Designing a minibinder against an actinomycete aldo/keto reductase

The target is an aldo/keto reductase from Actinomycetes, with this sequence: MDYTELPGLGRPVSRIGAGCWTIGGPAVNNGKPIGWEGVDEDAAYAGLVRSRDLGVTLFDTADVYGLGRSERLIGRLLAEMRRDELVISSKVGYFAGTARHPYLQRQIRHQLATTLDNLGTDYLDLYHLHSTDFGPQDAYLAPAIWTLRRLREEGLIRAVGIRAPHRFAAEWATDPDHPHAAEARRFLALYAAVRPDAITVRHNLMTPLYRPDETDVLALARRDGVGVLLKQTLGQGLLLGTYRNRTEQGFSSADHRSRKPVSSTLVSLVEHAVGRIGQRFGTARSDLARVAIQYALHTAPGAVALVGFRDATQITDNLARSGEPLTDQNLHFLHRVMSPVRENLTESGPLAGPAQKNRPTDHQ

The starting design is an 80-residue minibinder: MRSERDREDYEWLLRLYERFKPRIDAFTRERFRRVAEERRDDPEFIRRVRELRRRVERGGRRPSDDLRDLRRLFLHFLLR

Predicted complex (target, then binder):
Amino acid sequence: MDYTELPGLGRPVSRIGAGCWTIGGPAVNNGKPIGWEGVDEDAAYAGLVRSRDLGVTLFDTADVYGLGRSERLIGRLLAEMRRDELVISSKVGYFAGTARHPYLQRQIRHQLATTLDNLGTDYLDLYHLHSTDFGPQDAYLAPAIWTLRRLREEGLIRAVGIRAPHRFAAEWATDPDHPHAAEARRFLALYAAVRPDAITVRHNLMTPLYRPDETDVLALARRDGVGVLLKQTLGQGLLLGTYRNRTEQGFSSADHRSRKPVSSTLVSLVEHAVGRIGQRFGTARSDLARVAIQYALHTAPGAVALVGFRDATQITDNLARSGEPLTDQNLHFLHRVMSPVRENLTESGPLAGPAQKNRPTDHQ
Amino acid sequence: MRSERDREDYEWLLRLYERFKPRIDAFTRERFRRVAEERRDDPEFIRRVRELRRRVERGGRRPSDDLRDLRRLFLHFLLR
């Protein structure tokens, strides 16, 4: 396990973090499916224990993951350890409460109390403003920032995070003809207002290749000394070739994938690319997971790659040799093979698979 | 203190806090101590301390359950 100094936290962390969305199980929030079906809590707990034993020190969860179930599973692990051995990241802003808005001060403080109780601890290392919805005219943005600043002063959180959009370059914000100009301006406004210690961003084999003159999220964060957590490193299973059977069989009303069908064209392009990757690197699920994680780590130096799992076997397979570097030749191969997938995602409208327009419903 | 019983329950809380202090994060210890000082004469705080005392002294619980309830007490008054 390789370790890095994550900016804003003042300590080394493992370069692979445990992504704890997938262990939360099925969940519905404001009538919307946000979870994962087919999760056994004891198997998920064994996966958490295995992650620790493999040297993972950063665990990323949220109040909304399984409506507290993910946090409680991490709490079982923390009961067996010194609290300072792990970096715990959680989130606020999506959980359907009784307040007018999730970012009302009293709602944020209530959710933090619940999160700390679920975890069995008295502080968080990193606390994210999970949703980018701050109400009409951002009425709740300044109060949310003030509330998190107060919580930091009280010693209950150490650092603050926000999410980045799935596609971003700073130069797009001043180009009125760019299709993502408004989204880029929105992120820069939030980034400037919050001044986060860390950012979450989707980063995997399907991520756009930015031009050398473009300042993407990774370059922006490096410039400003901001930590980066990479999410969806395995493409929610799409990069492992397992997603096809799910789309043909459907998902339960409590699984987040039931809200949007994945394009059959996208699935076919990814399966073709994954087939070619398998021919070069090995066809086992563990080989495909390794390559996807190696790519994320290699192309985002200094970042933490969040890796999802459901049990001890999956996390063992996912982490096996995943820290080994890619050669330039293998990187060029991966970029070539994935090119048709990336082209499909840039041409697609709002209903395209994982590369949707930046929406407040991304619960990871 | 408003009564001898209230003073005894408050002193019991301080002993419980000292027992678990090594498991409380160093950055939050001062905040919890401040809650105890500021709320020592608060009737609701003392009532909750008395409820906590009954649960802890009944026994049959793990030390981690007692620590969890101690944290809940302090966080209730800190996060409100």
């Amino acid at each position: 396990m390789d370790y890095t100094e994550l900016p804003g936290l003042g300590r080394p962390v493992s370069r692979i973090g445990a992504g704890c969305w997938t262990i939360g199980g099925p969940a519905v929030n404001n009538g919307k499916p946000i979870g994962w079906e087919g999760v056994d809590e004891d198997a998920a707990y064994a996966g958490l224990v295995r992650s620790r034993d493999l040297g993972v020190t950063l665990f990323d969860t949220a109040d909304v993951y399984g409506l507290g179930r993910s946090e409680r599973l991490i709490g079982r692990l923390l009961a067996e350890m010194r609290r300072d051995e792990l970096v715990i990241s959680s989130k606020v802003g999506y959980f359907a409460g009784t307040a007018r808005h999730p970012y009302l001060q009293r709602q944020i403080r209530h959710q933090l109390a619940t999160t700390l109780d679920n975890l069995g601890t008295d502080y968080l290392d990193l606390y994210h403003l999970h949703s980018t919805d701050f109400g009409p005219q951002d009425a709740y943005l300044a109060p949310a920032i003030w509330t998190l600043r107060r919580l930091r002063e009280e010693g209950l959180i150490r650092a603050v995070g926000i999410r980045a959009p799935h596609r971003f370059a700073a130069e797009w914000a001043t180009d009125p003809d760019h299709p993502h100009a408004a989204e880029a301006r929105r992120f820069l406004a939030l980034y400037a207002a919050v001044r986060p210690d860390a950012i979450t961003v989707r980063h995997n084999l399907m991520t756009p290749l930015y031009r050398p003159d473009e300042t993407d999220v990774l370059a922006l964060a490096r410039r400003d000394g901001v930590g980066v957590l990479l999410k969806q490193t395995l493409g929610q299973g799409l990069l492992l070739g397992t997603y096809r059977n799910r789309t043909e069989q459907g998902f339960s009303s409590a699984d987040h994938r039931s809200r949007k069908p994945v394009s059959s064209t996208l699935v076919s392009l990814v399966e073709h690319a994954v087939g070619r990757i398998g021919q070069r690197f090995g066809t086992a699920r563990s080989d495909l997971a390794r390559v996807a994680i190696q790519y994320a780590l290699h192309t985002a130096p200094g970042a933490v790659a969040l890796v999802g799992f459901r049990d001890a076997t999956q996390i063992t397979d996912n982490l096996a040799r995943s820290g080994e570097p890619l050669t330039d030749q293998n990187l060029h191969f991966l970029h070539r093979v994935m090119s048709p997938v990336r082209e499909n995602l840039t041409e697609s409208g709002p209903l395209a698979g994982p590369a949707q327009k930046n929406r407040p419903t991304d619960h990871q | 203190m408003r009564s001898e019983r209230d003073r005894e329950d408050y002193e019991w809380l301080l002993r419980l806090y000292e027992r678990f202090k090594p498991r409380i994060d160093a950055f939050t210890r001062e905040r919890f101590r401040r809650v105890a000082e500021e709320r020592r004469d608060d009737p609701e705080f003392i009532r909750r301390v008395r409820e906590l005392r009954r649960r802890v002294e009944r026994g049959g619980r793990r030390p981690s359950d007692d620590l969890r309830d101690l944290r809940r007490l302090f966080l209730h008054f800190l996060l409100r």

The site spans two helical stretches of the target and the loops that follow them. Target residues Leu112, Ala113, Leu116, Leu151 and Leu156 offer a nonpolar surface. Nearby lie the acidic Asp117, Asp122, Glu153 and Glu154, and the basic Arg109 and Arg158. The binder meets this site with its second helix, the loop just before it, and its fourth helix.

Every structure and binding outcome here is computed by a predictive model rather than measured. Each round makes one substitution in the template, meaning the best design so far, and compares the variant with it.

Q: How is predicted binding affected by T28D?

A: Negatively, and by a wide margin. In the template, Thr28 on the binder's second helix rests against target Asp122 and hydrogen-bonds to it. With aspartate there, the binder cannot be placed reliably on the target. The likely trouble is that a neutral side chain has become a carboxylate right beside another carboxylate, where the two would repel. The starting design remains the template.

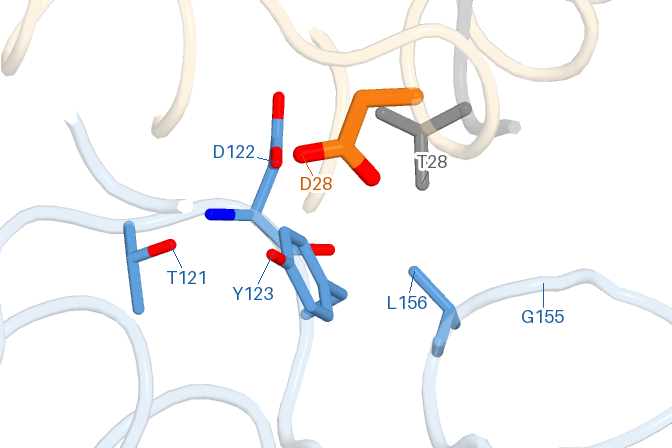
T28D is laid onto the earlier pose, with the old side chain in gray, the new one in orange, and target residues including Asp122, Tyr123 and Leu156 in blue. In every panel, a dashed line is a polar contact in that particular model; the description keeps to bonds found in a majority of the models.

Q: Is the R71N version expected to be a better binder than the template?

A: No, it is predicted to be a much poorer one. Arg71, on the binder's fourth helix, reaches a target loop, where it hydrogen-bonds to the backbone of Gly120, lies against Thr121 and forms a salt bridge with Asp122. The variant yields no trustworthy bound arrangement. Asparagine can donate hydrogen bonds, but it is short and neutral, so it presumably lacks both the reach and the charge for this job. Arg71 stays.

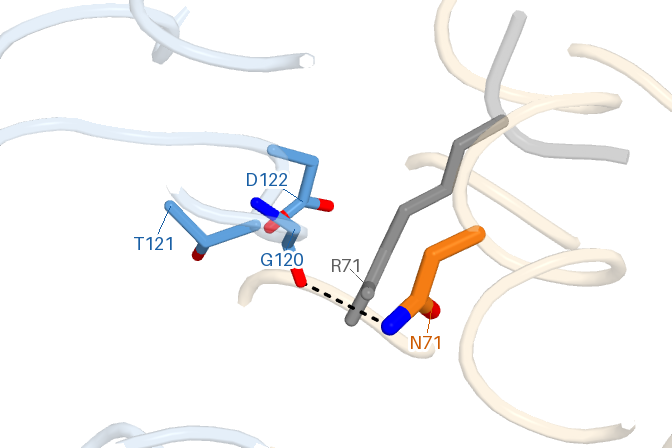
R71N is shown beside target Gly120, Thr121 and Asp122.

Q: How does R31L change affinity for the target?

A: It probably lowers it, and the computed drop is large. From the binder's second helix, Arg31 leans on target Glu154 and hydrogen-bonds to the backbone of Glu153 and Glu154. These sit at the end of a helix, where exposed carbonyls generally welcome a positive donor. Leucine's side chain cannot make such bonds, which may be why the model finds no convincing way to dock the variant. The template is unchanged.

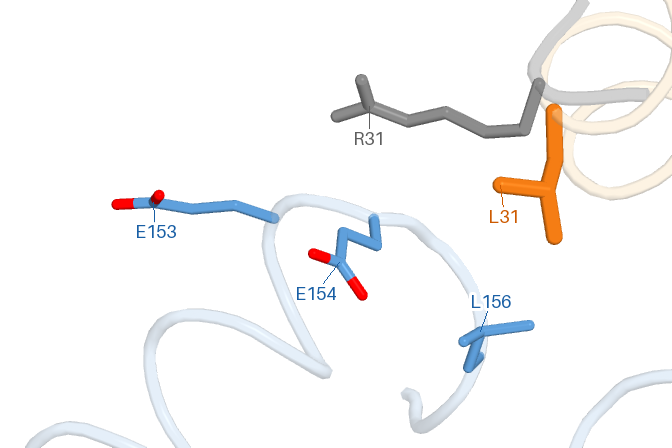
R31L is laid onto the earlier pose near target Glu153, Glu154 and Leu156.

Q: Is the L79A variant worse at binding the target than the template?

A: Yes, it is predicted to be far worse. Leu79, near the end of the binder's fourth helix, nestles against target Arg109, Ala113 and Leu156, while its backbone hydrogen-bonds to Arg109. With alanine, the binder's placement becomes uncertain. Alanine has the same backbone but only a methyl side chain, so we can infer that leucine's nonpolar bulk helps anchor this end of the helix. We keep the leucine.

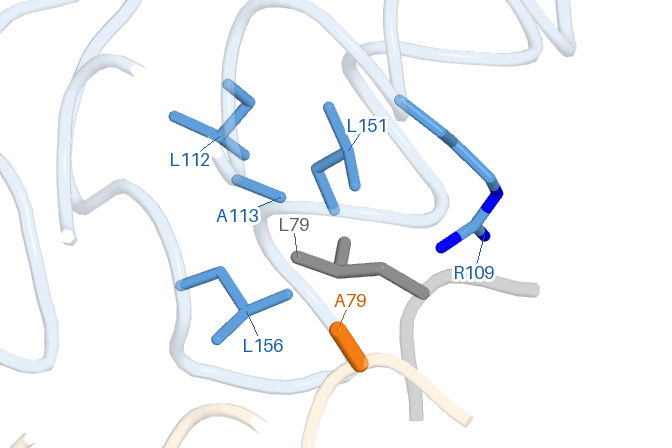
L79A is shown among target Arg109, Leu112, Ala113, Leu151 and Leu156.

Q: What does T28V do to binding?

A: It improves predicted binding. Valine has nearly the shape of threonine, with a methyl in place of the hydroxyl. Binder residue 28 gives up its hydrogen bond to target Asp122, stays against that residue, and now touches target Leu156 too. Binder Arg71 also settles against Asp122.

Set this beside T28D. The position appears to gain more from a neutral, nonpolar fit toward Leu156 than from a hydrogen bond, and to tolerate negative charge poorly. The T28V design becomes the template.

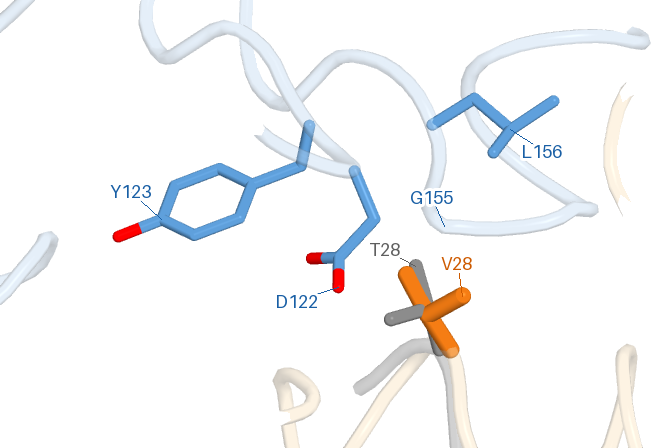
T28V is shown with target Asp122, Tyr123, Gly155 and Leu156.

Q: Does R72E give a better binder than this template?

A: No, the prediction is for a far poorer binder. Arg72, on the binder's fourth helix, forms a salt bridge with target Asp117. Glutamate reverses the charge, and no dependable complex emerges. Most plausibly, an attraction has turned into a repulsion. Arg72 is retained.

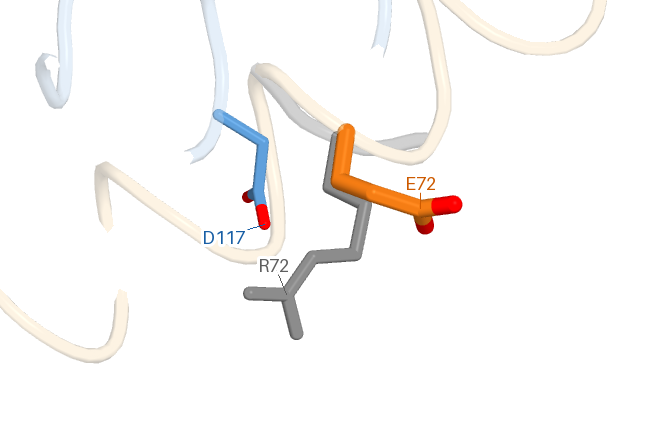
R72E is shown next to target Asp117.

Q: How does L79F change affinity?

A: The prediction is that it lowers it. In the current template, binder Leu79 touches target Leu112 as well as Arg109, Ala113 and Leu156. Phenylalanine trades Leu112 for Leu151, and the backbone hydrogen bonds from binder residues 78 and 79 to target Arg109 disappear.

Further along the helix, binder Leu75 shifts from target Leu116 to Leu156, and binder Arg68 touches target Asp117 without its former hydrogen bond. The ring is suitably nonpolar, but fitting it in seems to disturb how the helix sits. The substitution is set aside.

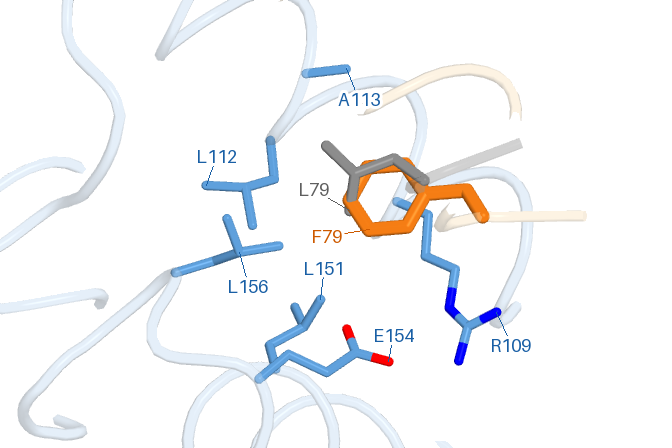
L79F is shown with target residues including Arg109, Leu112, Leu151 and Leu156.

Q: Is the F27Q variant worse at binding than the template?

A: No, it is predicted to be better. Phe27, early in the binder's second helix, lies against target Arg158, and glutamine does the same, so the contacts do not explain the gain. A flexible polar side chain may simply suit this charged surface better than an aromatic ring. F27Q joins T28V in the template.

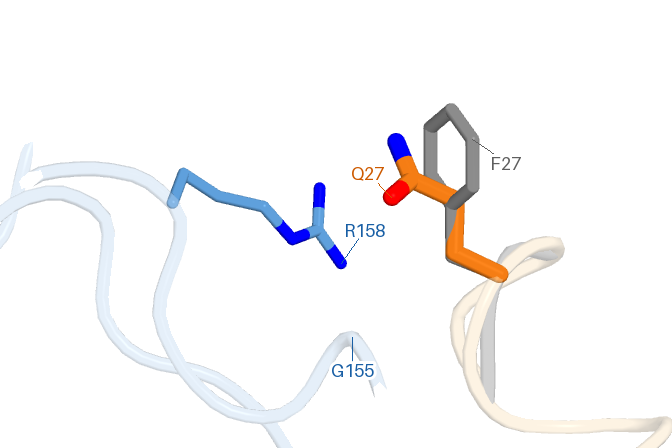
F27Q is shown near target Gly155 and Arg158.

Q: How is binding affected by D25A?

A: Positively, according to the model. Asp25, in the loop before the binder's second helix, forms a salt bridge with target Arg158. Alanine loses that bridge but keeps the backbone hydrogen bond to target Asp122 and the contact with Tyr123. Meanwhile, binder Gln27 moves from target Arg158 to Gly155.

In the starting design, Asp25 also sits close to the like-charged Asp122, so removing an acid here may be worth more than the salt bridge. D25A is carried forward with F27Q and T28V.

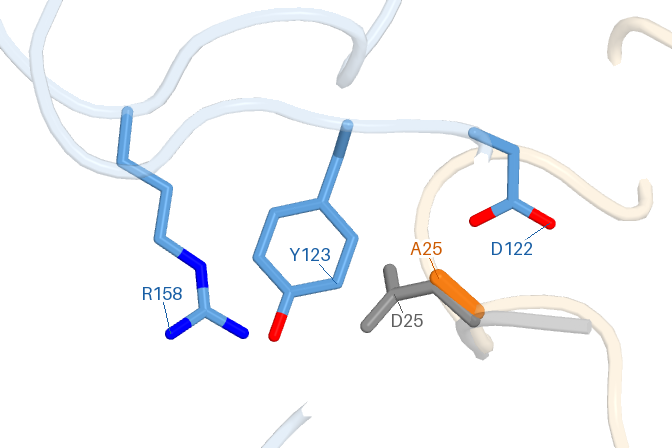
D25A is shown with target Asp122, Tyr123 and Arg158.

Q: Is the L79I version a better binder than the template?

A: No, its computed binding is much poorer. Like leucine, isoleucine at binder position 79 touches target Arg109, Ala113 and Leu156. It even makes a backbone hydrogen bond to Arg109 that the current template lacks, but it misses target Leu112. Isoleucine branches closer to the backbone, which may spoil the fit, though so modest a change in contacts hardly accounts for so large a drop. Leu79 stays.

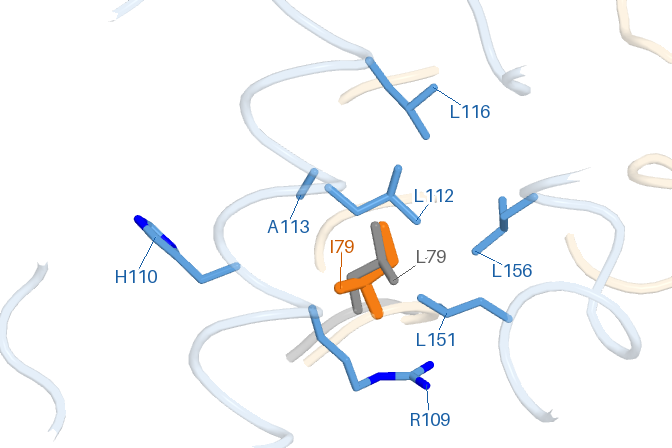
L79I is shown among target residues including Arg109, Leu112, Ala113 and Leu156.

Q: How does L79A change affinity when made in the present template?

A: It is expected to lower it. Of leucine's target partners, alanine keeps only Arg109, letting go of Leu112, Ala113 and Leu156. Binder Arg68 also loses its hydrogen bond to the backbone of target Asp117. The penalty is milder than in the starting design, perhaps because the substitutions around the second helix now help hold the complex together. The template stands.

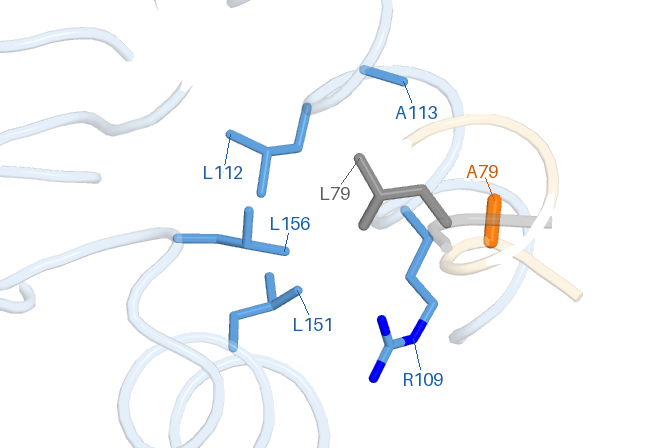
L79A in this template is shown with target Arg109, Leu112, Ala113, Leu151 and Leu156.

Q: Does the R71L variant bind less well than the template?

A: Yes, far less well in the prediction. Binder Arg71 still hydrogen-bonds to the backbone of target Gly120, lies along Thr121 and Asp122, and pairs with the charge of Asp122. With leucine, no credible binding mode is found. Since neither polar asparagine nor nonpolar leucine can stand in, the position likely depends on arginine's combination of length, charge and hydrogen-bond donors. We keep Arg71.

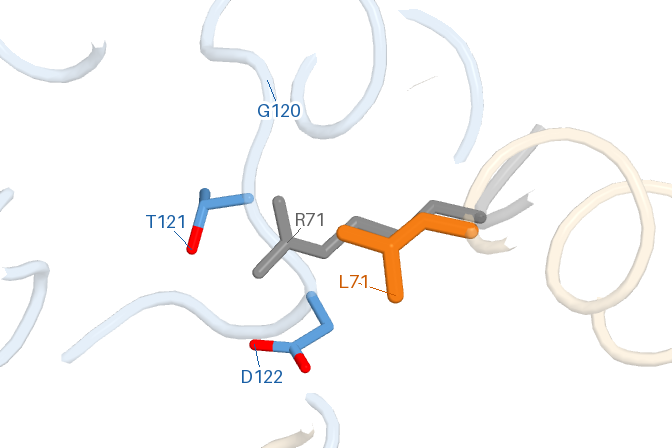
R71L is shown beside target Gly120, Thr121 and Asp122.

Q: What effect does R31I have on binding?

A: It weakens modelled binding. In this template, binder Arg31 rests on target Glu154 without the backbone hydrogen bonds seen at the start. Isoleucine only grazes Glu154. Taken with R31L, this suggests that a long, positive side chain suits this acidic helix end even when those bonds are absent. Arg31 remains.

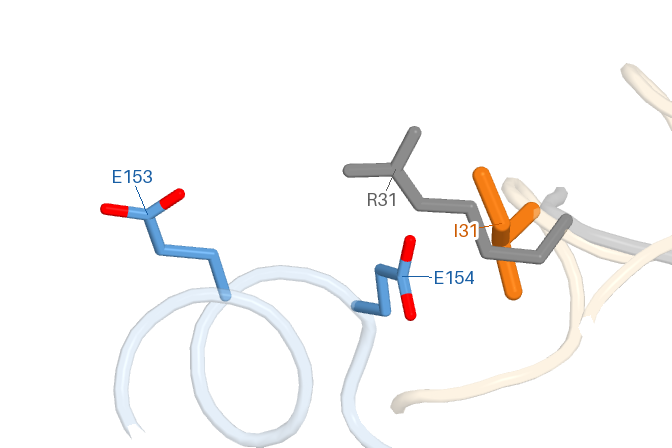
R31I is shown near target Glu153 and Glu154.

Q: Does L79W make a better binder than the template?

A: No, it is predicted to make a poorer one. Tryptophan keeps leucine's contacts with target Arg109, Ala113 and Leu156, reaches Leu151 and hydrogen-bonds to Glu154, but it loses Leu112. Binder Leu75 slips from target Leu116 to Leu156. Binder Leu78 moves from target Leu156 to Glu154 and loses its backbone hydrogen bond to Arg109. As with phenylalanine, a large ring appears to win contacts at its neighbours' expense. The substitution is not kept.

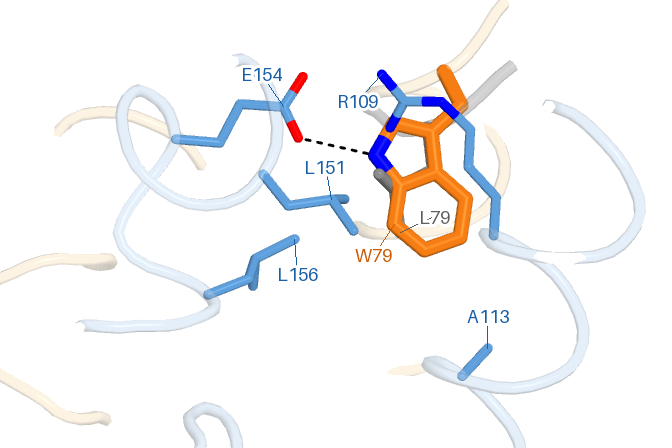
L79W is shown with the old binder laid onto the new pose, near target Arg109, Ala113, Leu151, Glu154 and Leu156.

The best design overall carries D25A, F27Q and T28V. It is predicted to bind far better than the starting design, and its interface is modelled with confidence. Its sequence is: MRSERDREDYEWLLRLYERFKPRIAAQVRERFRRVAEERRDDPEFIRRVRELRRRVERGGRRPSDDLRDLRRLFLHFLLR

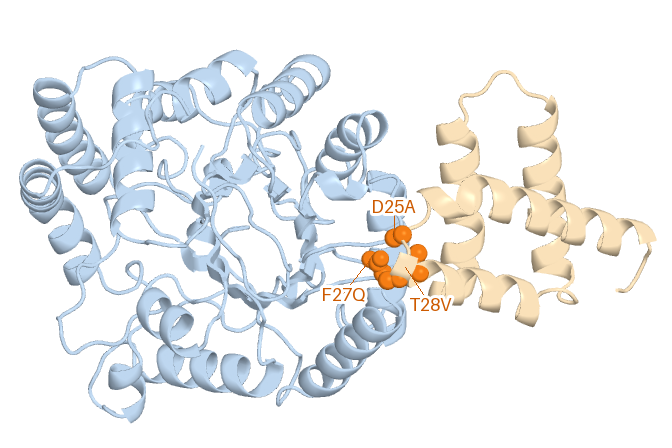
The whole final complex is shown with the target in pale blue, the binder in pale orange, and the side chains from D25A, F27Q and T28V as orange spheres.

So what does this target want from a binder? On the binder's fourth helix, the predictions favor arginine at 71 for the target loop from Gly120 to Asp122, and arginine at 72 for target Asp117. At 79 they favor leucine, which fits against target Leu112, Ala113 and Leu156. Binder Arg68, Leu75 and Leu78 also make contact, though no round tests them directly.

Around the binder's second helix, the predictions favor small, neutral alanine at 25, polar glutamine at 27, compact, nonpolar valine at 28 and arginine at 31. They argue against placing acids near target Asp117 or Asp122, exchanging the tested arginines for shorter side chains without positive charge, and replacing Leu79 with something smaller, beta-branched or aromatic.